Designing a minibinder against a gamma-glutamylcyclotransferase family protein

The surface covered by the binder lay across two helical stretches and the neighbouring loops of a gamma-glutamylcyclotransferase family protein from a Vulcanimicrobiota bacterium. It combined aromatic and aliphatic side chains with several acidic ones. Nothing was assayed: all structures and effects on binding were predicted by a model.

Target sequence: MADAASWAHERDPERALLFIYGSLMRGFELYHYMMGATFIGQGRVQGTLVSLGRYPGLIAGAGDVHGELYQLEDPAQLEALDDLEEYDPERPEQSEYTRTEREIRLDDGRTCSAWVYIYNSDTKDCPVIVSGDWHRRGSIPSAP

Starting binder, 66 residues: ERERRRRGRPSARARKKVIMWLARRLAGSDDGIEQLRELLEHLKANGDAEGAWIVLPYLEELEAAA

A model of the two together, with the target as the first chain:
Amino acid sequence: MADAASWAHERDPERALLFIYGSLMRGFELYHYMMGATFIGQGRVQGTLVSLGRYPGLIAGAGDVHGELYQLEDPAQLEALDDLEEYDPERPEQSEYTRTEREIRLDDGRTCSAWVYIYNSDTKDCPVIVSGDWHRRGSIPSAP
Amino acid sequence: ERERRRRGRPSARARKKVIMWLARRLAGSDDGIEQLRELLEHLKANGDAEGAWIVLPYLEELEAAA
């Protein structure tokens, strides 16, 4: 039986859902840009997570990429985040990231469609984060 | 070449622009004092003194009006 609550969130165009998997997440340096948004839960999106150095990129792939789902209470917040991600909706092919809708699977079993920033440049030399989780991008410092 | 990509995705100009937008938005909210205090603490914890400087006048104005 469909989750009516998840379906209702997907249909509210003034309260967009955004899935994040990098430096905007709780505990990272850019988290304050998510202030005012409502945390919905942790989940995953299909793809491959790569390292760009200080921050990750999401590219196509069959794996799971772990992250956080938020509901944006102010449509202008999405505009501000586009500026931060250097996404120009009028010139998406020239943007470093593009914002597209993807299916998100929450850890509690709910599913929904949400915006996701997809990396839009060459990744041939970028390490793959095999865990799919930016918290664990190489977090085995001295322990085998 | 790769140096531009390694400076961090938000440029200093973009960070300041968005912080100013966020401060104005939070100042207009029902719990603006609490949220601006949280924002200020987070900017300080991340070493963003310029961002903290941008936020502080908004918080002070609300606190004085309360």

In the binder's first helix, V18 lay against target Y33, A80 and L84, and K17 and R25 formed salt bridges with target D83 and D74. The second helix covered target H32 and M35, while P10, in the opening loop, rested on target L30 and L84. Each mutant was made from the current lead, initially this design, and compared with it. All changes were in the binder.

R9Y/L26F altered a loop arginine that grazed target Y55 and E86, and a first-helix leucine that grazed target M35. In predicted binding, the mutant was on par with the start, which remained the lead. F26 settled on target M35 and binder R15 met target Y33, but Y9 only brushed target Y55. The added packing brought no evident benefit.

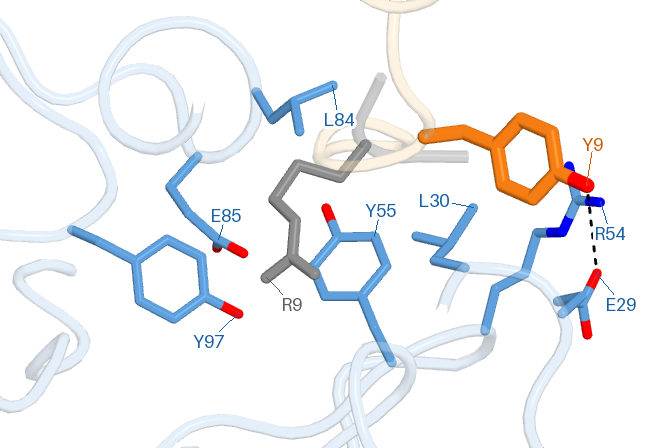
R9Y near target L30, Y55 and E85, with the old side chain gray, the new one orange and target residues blue. Only one of the repeated predictions is pictured each time, with dashes for its possible hydrogen bonds; the text follows the consensus of the predictions, so the two can differ.

R9Y was then made alone, replacing the same loosely engaged arginine. It was computed to help binding and became the current lead. This time Y9 packed against target L30, Y55 and E85 and hydrogen-bonded to E85. Tyrosine offers both a broad ring and a hydroxyl, which may have suited this mixed patch, although the previous mutant showed that it did not always settle there.

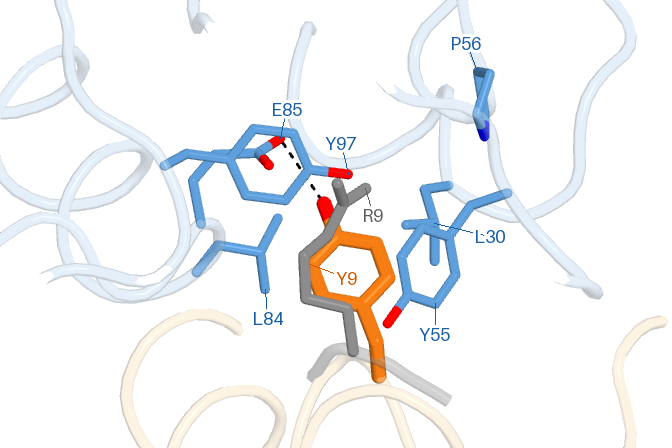
R9Y with target L30, Y55, L84 and E85.

Y9P/H42N replaced that tyrosine and a second-helix histidine that packed on and hydrogen-bonded to target H32. The pair was predicted to be neutral for binding and was not kept. The binder shifted, P9 only skimmed target Y55, and N42 touched target H32 without the hydrogen bond. The contacts did not explain why these losses cost so little.

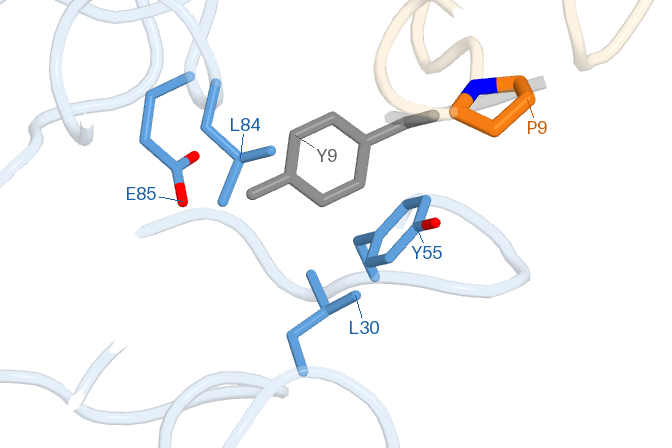
Y9P with target L30, Y55, L84 and E85.

R15L changed a first-helix arginine that had only glancing contact with target Y33 and L84. Predicted affinity declined from that of the current lead, and the change was dropped. The mutant could not be placed on the target with confidence, so the cause remained uncertain. A lightly engaged residue was evidently not always free to change.

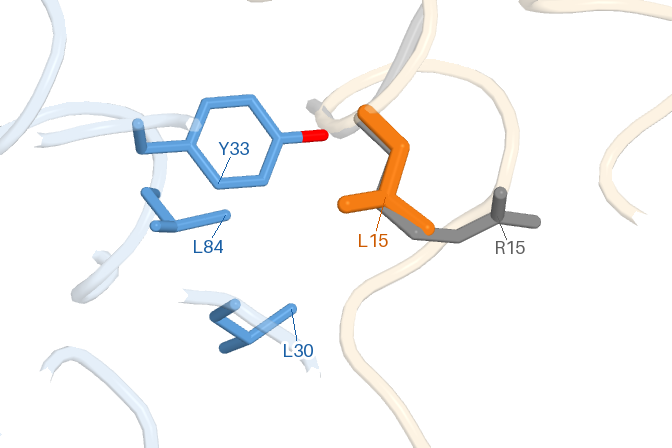
R15L with target L30, Y33 and L84.

H42L replaced the histidine that lay against target H32 and shared a hydrogen bond with it. It made for a better binder in the model and became the current lead. L42 kept the packing without the bond. Nonpolar contact with the target's ring was apparently sufficient, and leucine's preference for helices may have helped.

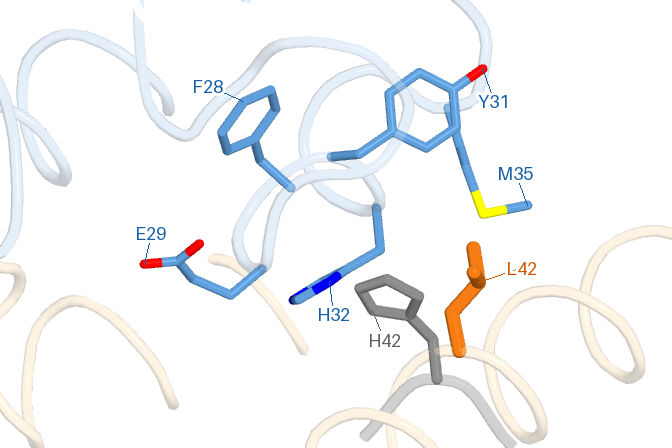
H42L with target E29, Y31, H32 and M35.

V18I/W21V changed two first-helix residues: V18, then on target Y33 and A80, and W21, on target A76, Q77 and A80. Predicted affinity rose, and both changes were carried forward. The binder shifted, with I18 additionally reaching target L81 and V21 retaining target A76 and Q77. Binder A14 gained target D83 and L84, and K17 gained target A80, while L22 and L26 drew away from target M35 and R25 lost its salt bridge. Trading the bulky tryptophan for valine while lengthening residue 18 may have seated the helix better, but neither change was tested alone.

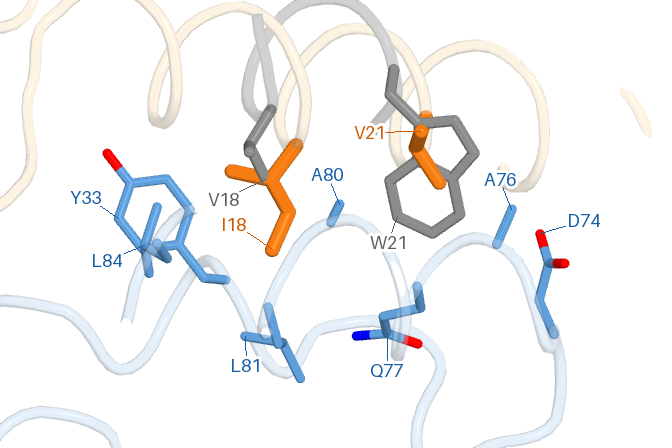
V18I/W21V with target Y33, A76, Q77, A80 and L81.

Q35L changed a second-helix glutamine that only brushed target M35. It presumably made the binder far inferior to the current lead, and was discarded. L35 did pack on the methionine, and binder R6 gained contacts with target E86 and E96, but binder L39 lost target H32. The new hydrophobic contact may have come at the expense of the second helix's seating.

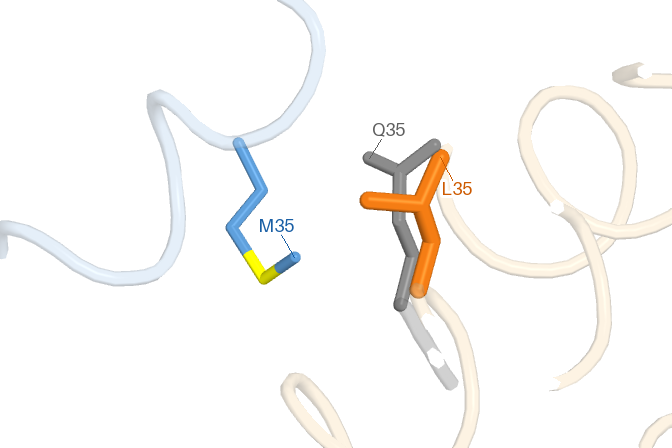
Binder Q35L with target M35.

Q35L/L39V combined that change with shortening L39, which lay on target H32 and M35. The pair was computed to hurt binding, and the lead stood. L35 and V39 both packed on target M35, but V39 did not reach target H32. New contacts from binder Y9, L26 and N46 did not compensate. Both mutants with leucine at 35 had now lost the same histidine contact, consistent with a disturbed second helix.

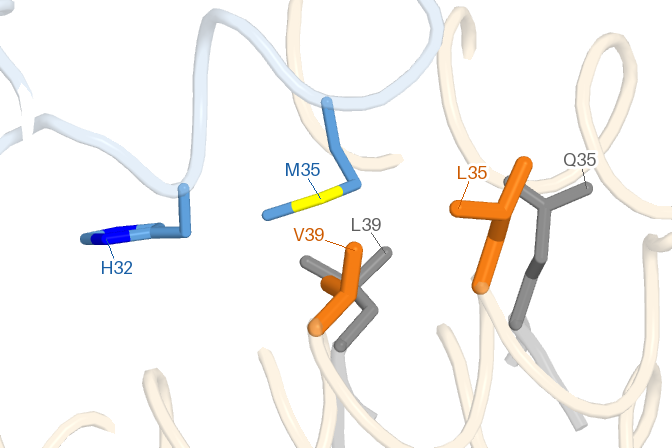
Binder Q35L/L39V with target H32 and M35.

I18L exchanged the isoleucine on target Y33, A80 and L81 for its isomer. The change was predicted to be unfavorable for binding and was set aside. L18 retained those partners and added target L84, so the contacts alone did not explain the result. Isoleucine branches closer to the backbone, and that shape perhaps fitted better.

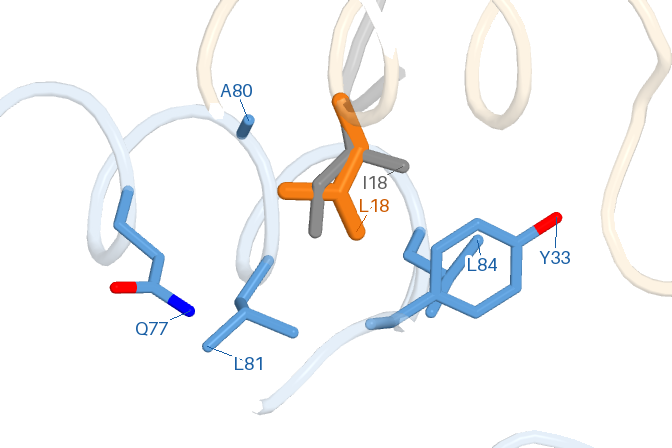
I18L with target Y33, A80, L81 and L84.

R2K/R4N altered two arginines in the opening loop, neither in steady contact with the target. Predicted affinity showed no real departure from the current lead, which was retained. K2 and N4 likewise found no lasting partner, suggesting that this tip contributed little.

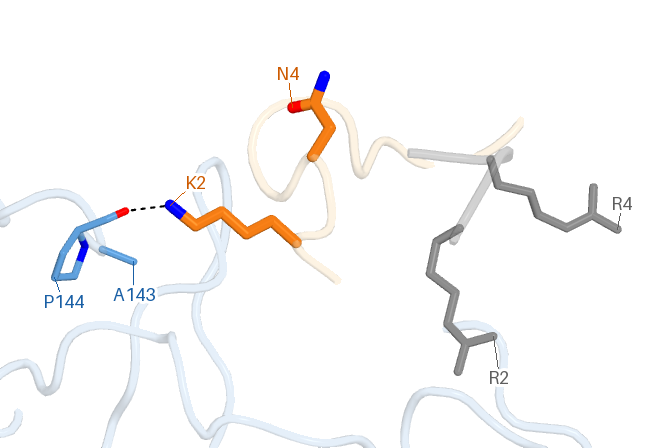
R2K/R4N near target A143 and P144, with the old binder laid onto the new pose.

I18R put a charged side chain in place of the isoleucine on target Y33, A80 and L81. It made for a far worse binder in the model and was not kept. No reliable binding arrangement emerged. Burying a charge among nonpolar groups is costly, which was the likely reason.

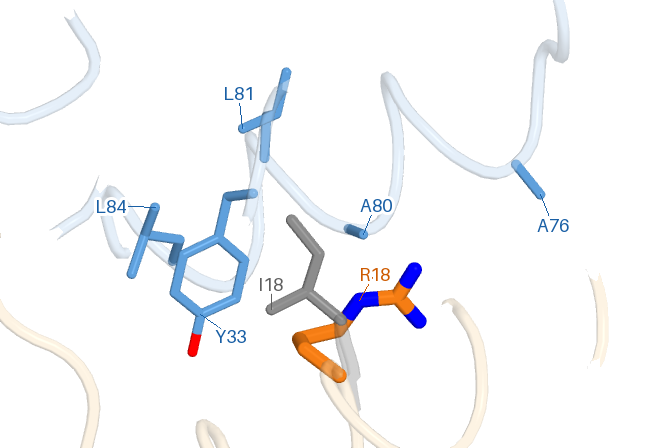
I18R with target Y33, A80, L81 and L84.

G8K/L22Q changed a loop glycine that skimmed target Y55 and a first-helix leucine on target Y33 and Q77. Predicted affinity fell, leaving the lead in place. K8 still only skimmed target Y55. Q22 kept its packing on target Y33 and hydrogen-bonded to the backbone of target H32, Y33 and M35, but binder R25 lost target D74 and L39 lost target H32. The bonds may not have repaid the cost of burying an amide, though losing the flexible glycine could also have mattered.

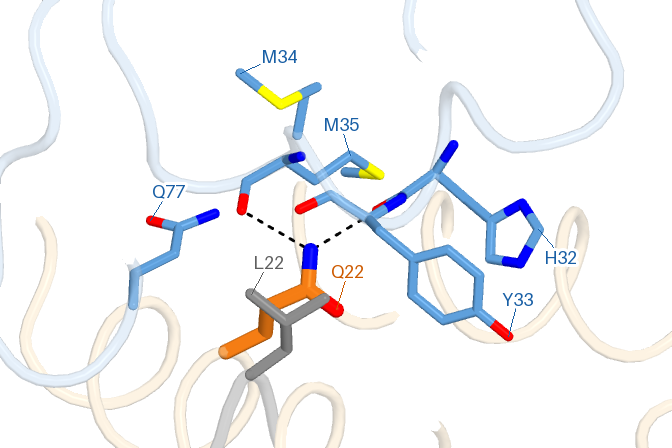
L22Q with target H32, Y33, M35 and Q77.

L22F/L39F enlarged one leucine on target Y33 and Q77 and another on target H32 and M35. The pair presumably left the binder far inferior to the current lead, and was discarded. F22 added target M35, but F39 lost target H32 and binder E38 lost target M35. The rings may have crowded the space around the methionine, although their separate effects were unknown.

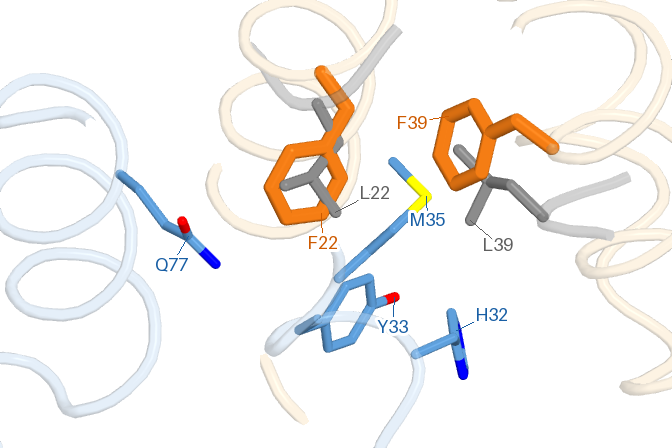
L22F/L39F with target H32, Y33, M35 and Q77.

L26F/L42A enlarged the leucine that grazed target M35 and trimmed the one on target H32. The pair was computed to help binding and became the current lead. F26 packed on target M35 and G36, and A42 still touched target H32, while binder R15 lost target Y33. A ring can lie close against a glycine, which may have helped. However, L26F had brought no net gain when paired with R9Y, and L42A was never isolated, so neither could take the credit.

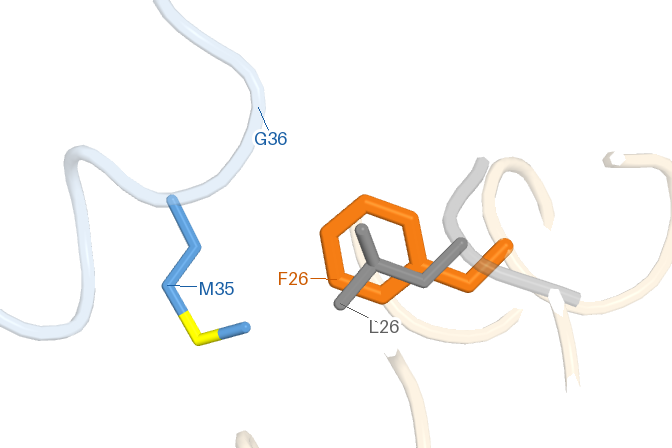
L26F with target M35 and G36.

R5N/R25Y replaced a loop arginine that brushed target E96 and a first-helix arginine lying on target E73 and D74. The pair was predicted to be neutral for binding and was not adopted. N5 grazed target L52, and Y25 packed on target D74 alone. A positive charge at 25 seemed dispensable despite its acidic neighbours.

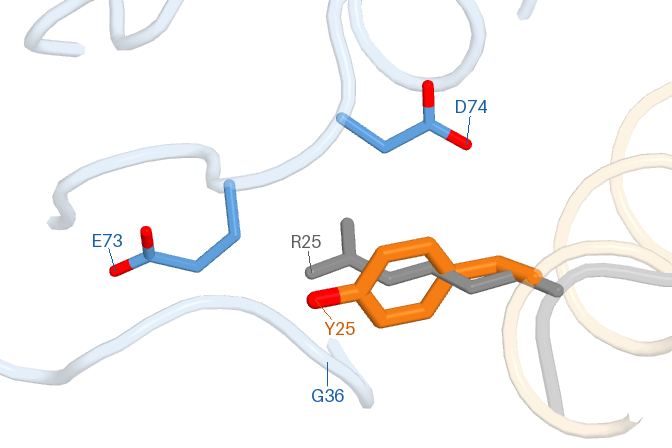
R25Y with target G36, E73 and D74.

R5N alone removed the arginine that brushed target E96. Predicted affinity did not depart appreciably from the current lead, which stayed. N5 had no steady partner, while binder R15 regained target Y33. This suggested that the preceding pair had not concealed large opposing effects.

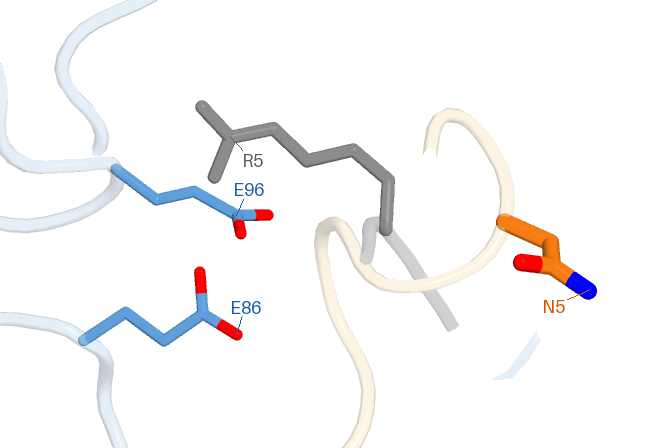
R5N with target E86 and E96.

E38L/N46R changed two second-helix residues, a glutamate on target M35 and an asparagine in slight contact with target E29 and H32. It made for an essentially unchanged binder in the model and was not kept. R46 packed on target E29, but L38 only grazed target M35 and binder L43 lost target H32. The gain and losses may have cancelled.

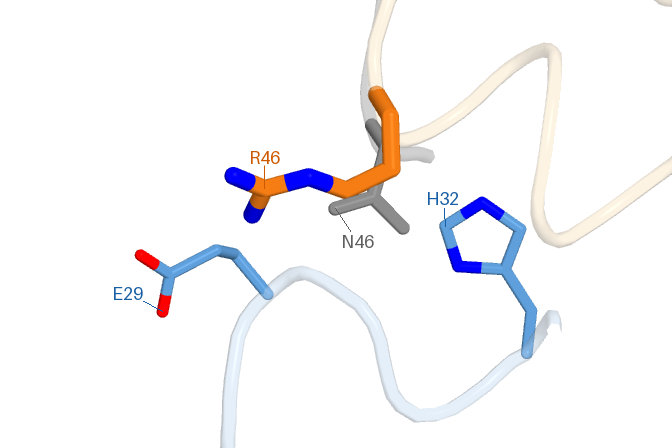
N46R with target E29 and H32.

The best design overall was the L26F/L42A mutant, which differed from the start by R9Y/V18I/W21V/L26F/H42A. It was predicted to bind far better than the start, with a confidently modelled interface.

Final sequence: ERERRRRGYPSARARKKIIMVLARRFAGSDDGIEQLRELLEALKANGDAEGAWIVLPYLEELEAAA

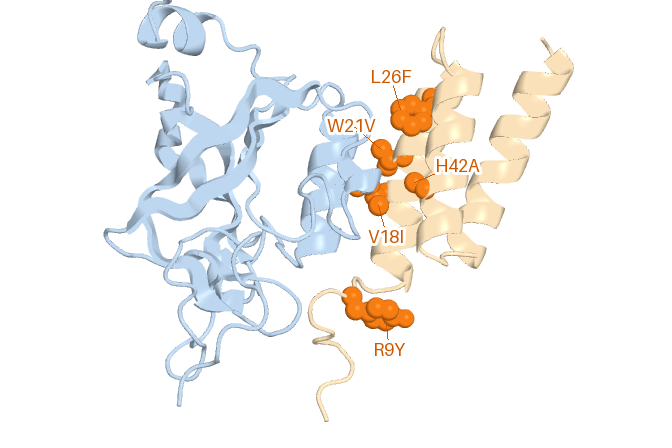
The whole final complex, with the target pale blue, the binder pale orange and side chains that differ from the start as orange spheres.

The predictions favored a closely fitted nonpolar core on the binder's first helix: isoleucine at 18 against target Y33, A80 and L81, accompanied by a small valine at 21, with I19 and L22 also on target Y33. Around target H32 and M35, they favored phenylalanine at 26 together with alanine at 42, while keeping L39 and L43.

At the edges of the final model, binder P10 and A14 covered target L84, K17 paired with target D83, and R7 engaged target Y55 and E96, though these positions were never varied. Tyrosine at 9 helped when introduced but was not among the final design's main contacts, and positions 2, 4, 5 and 25 tolerated the replacements tried.

The predictions disfavored arginine or leucine at 18, leucine in place of R15 or Q35, and the pairs that put glutamine at 22 or phenylalanine at both 22 and 39. Several of those mutants gained contacts and still fared worse, so side chains of the fitting size and shape appeared to matter more on this surface than added contact.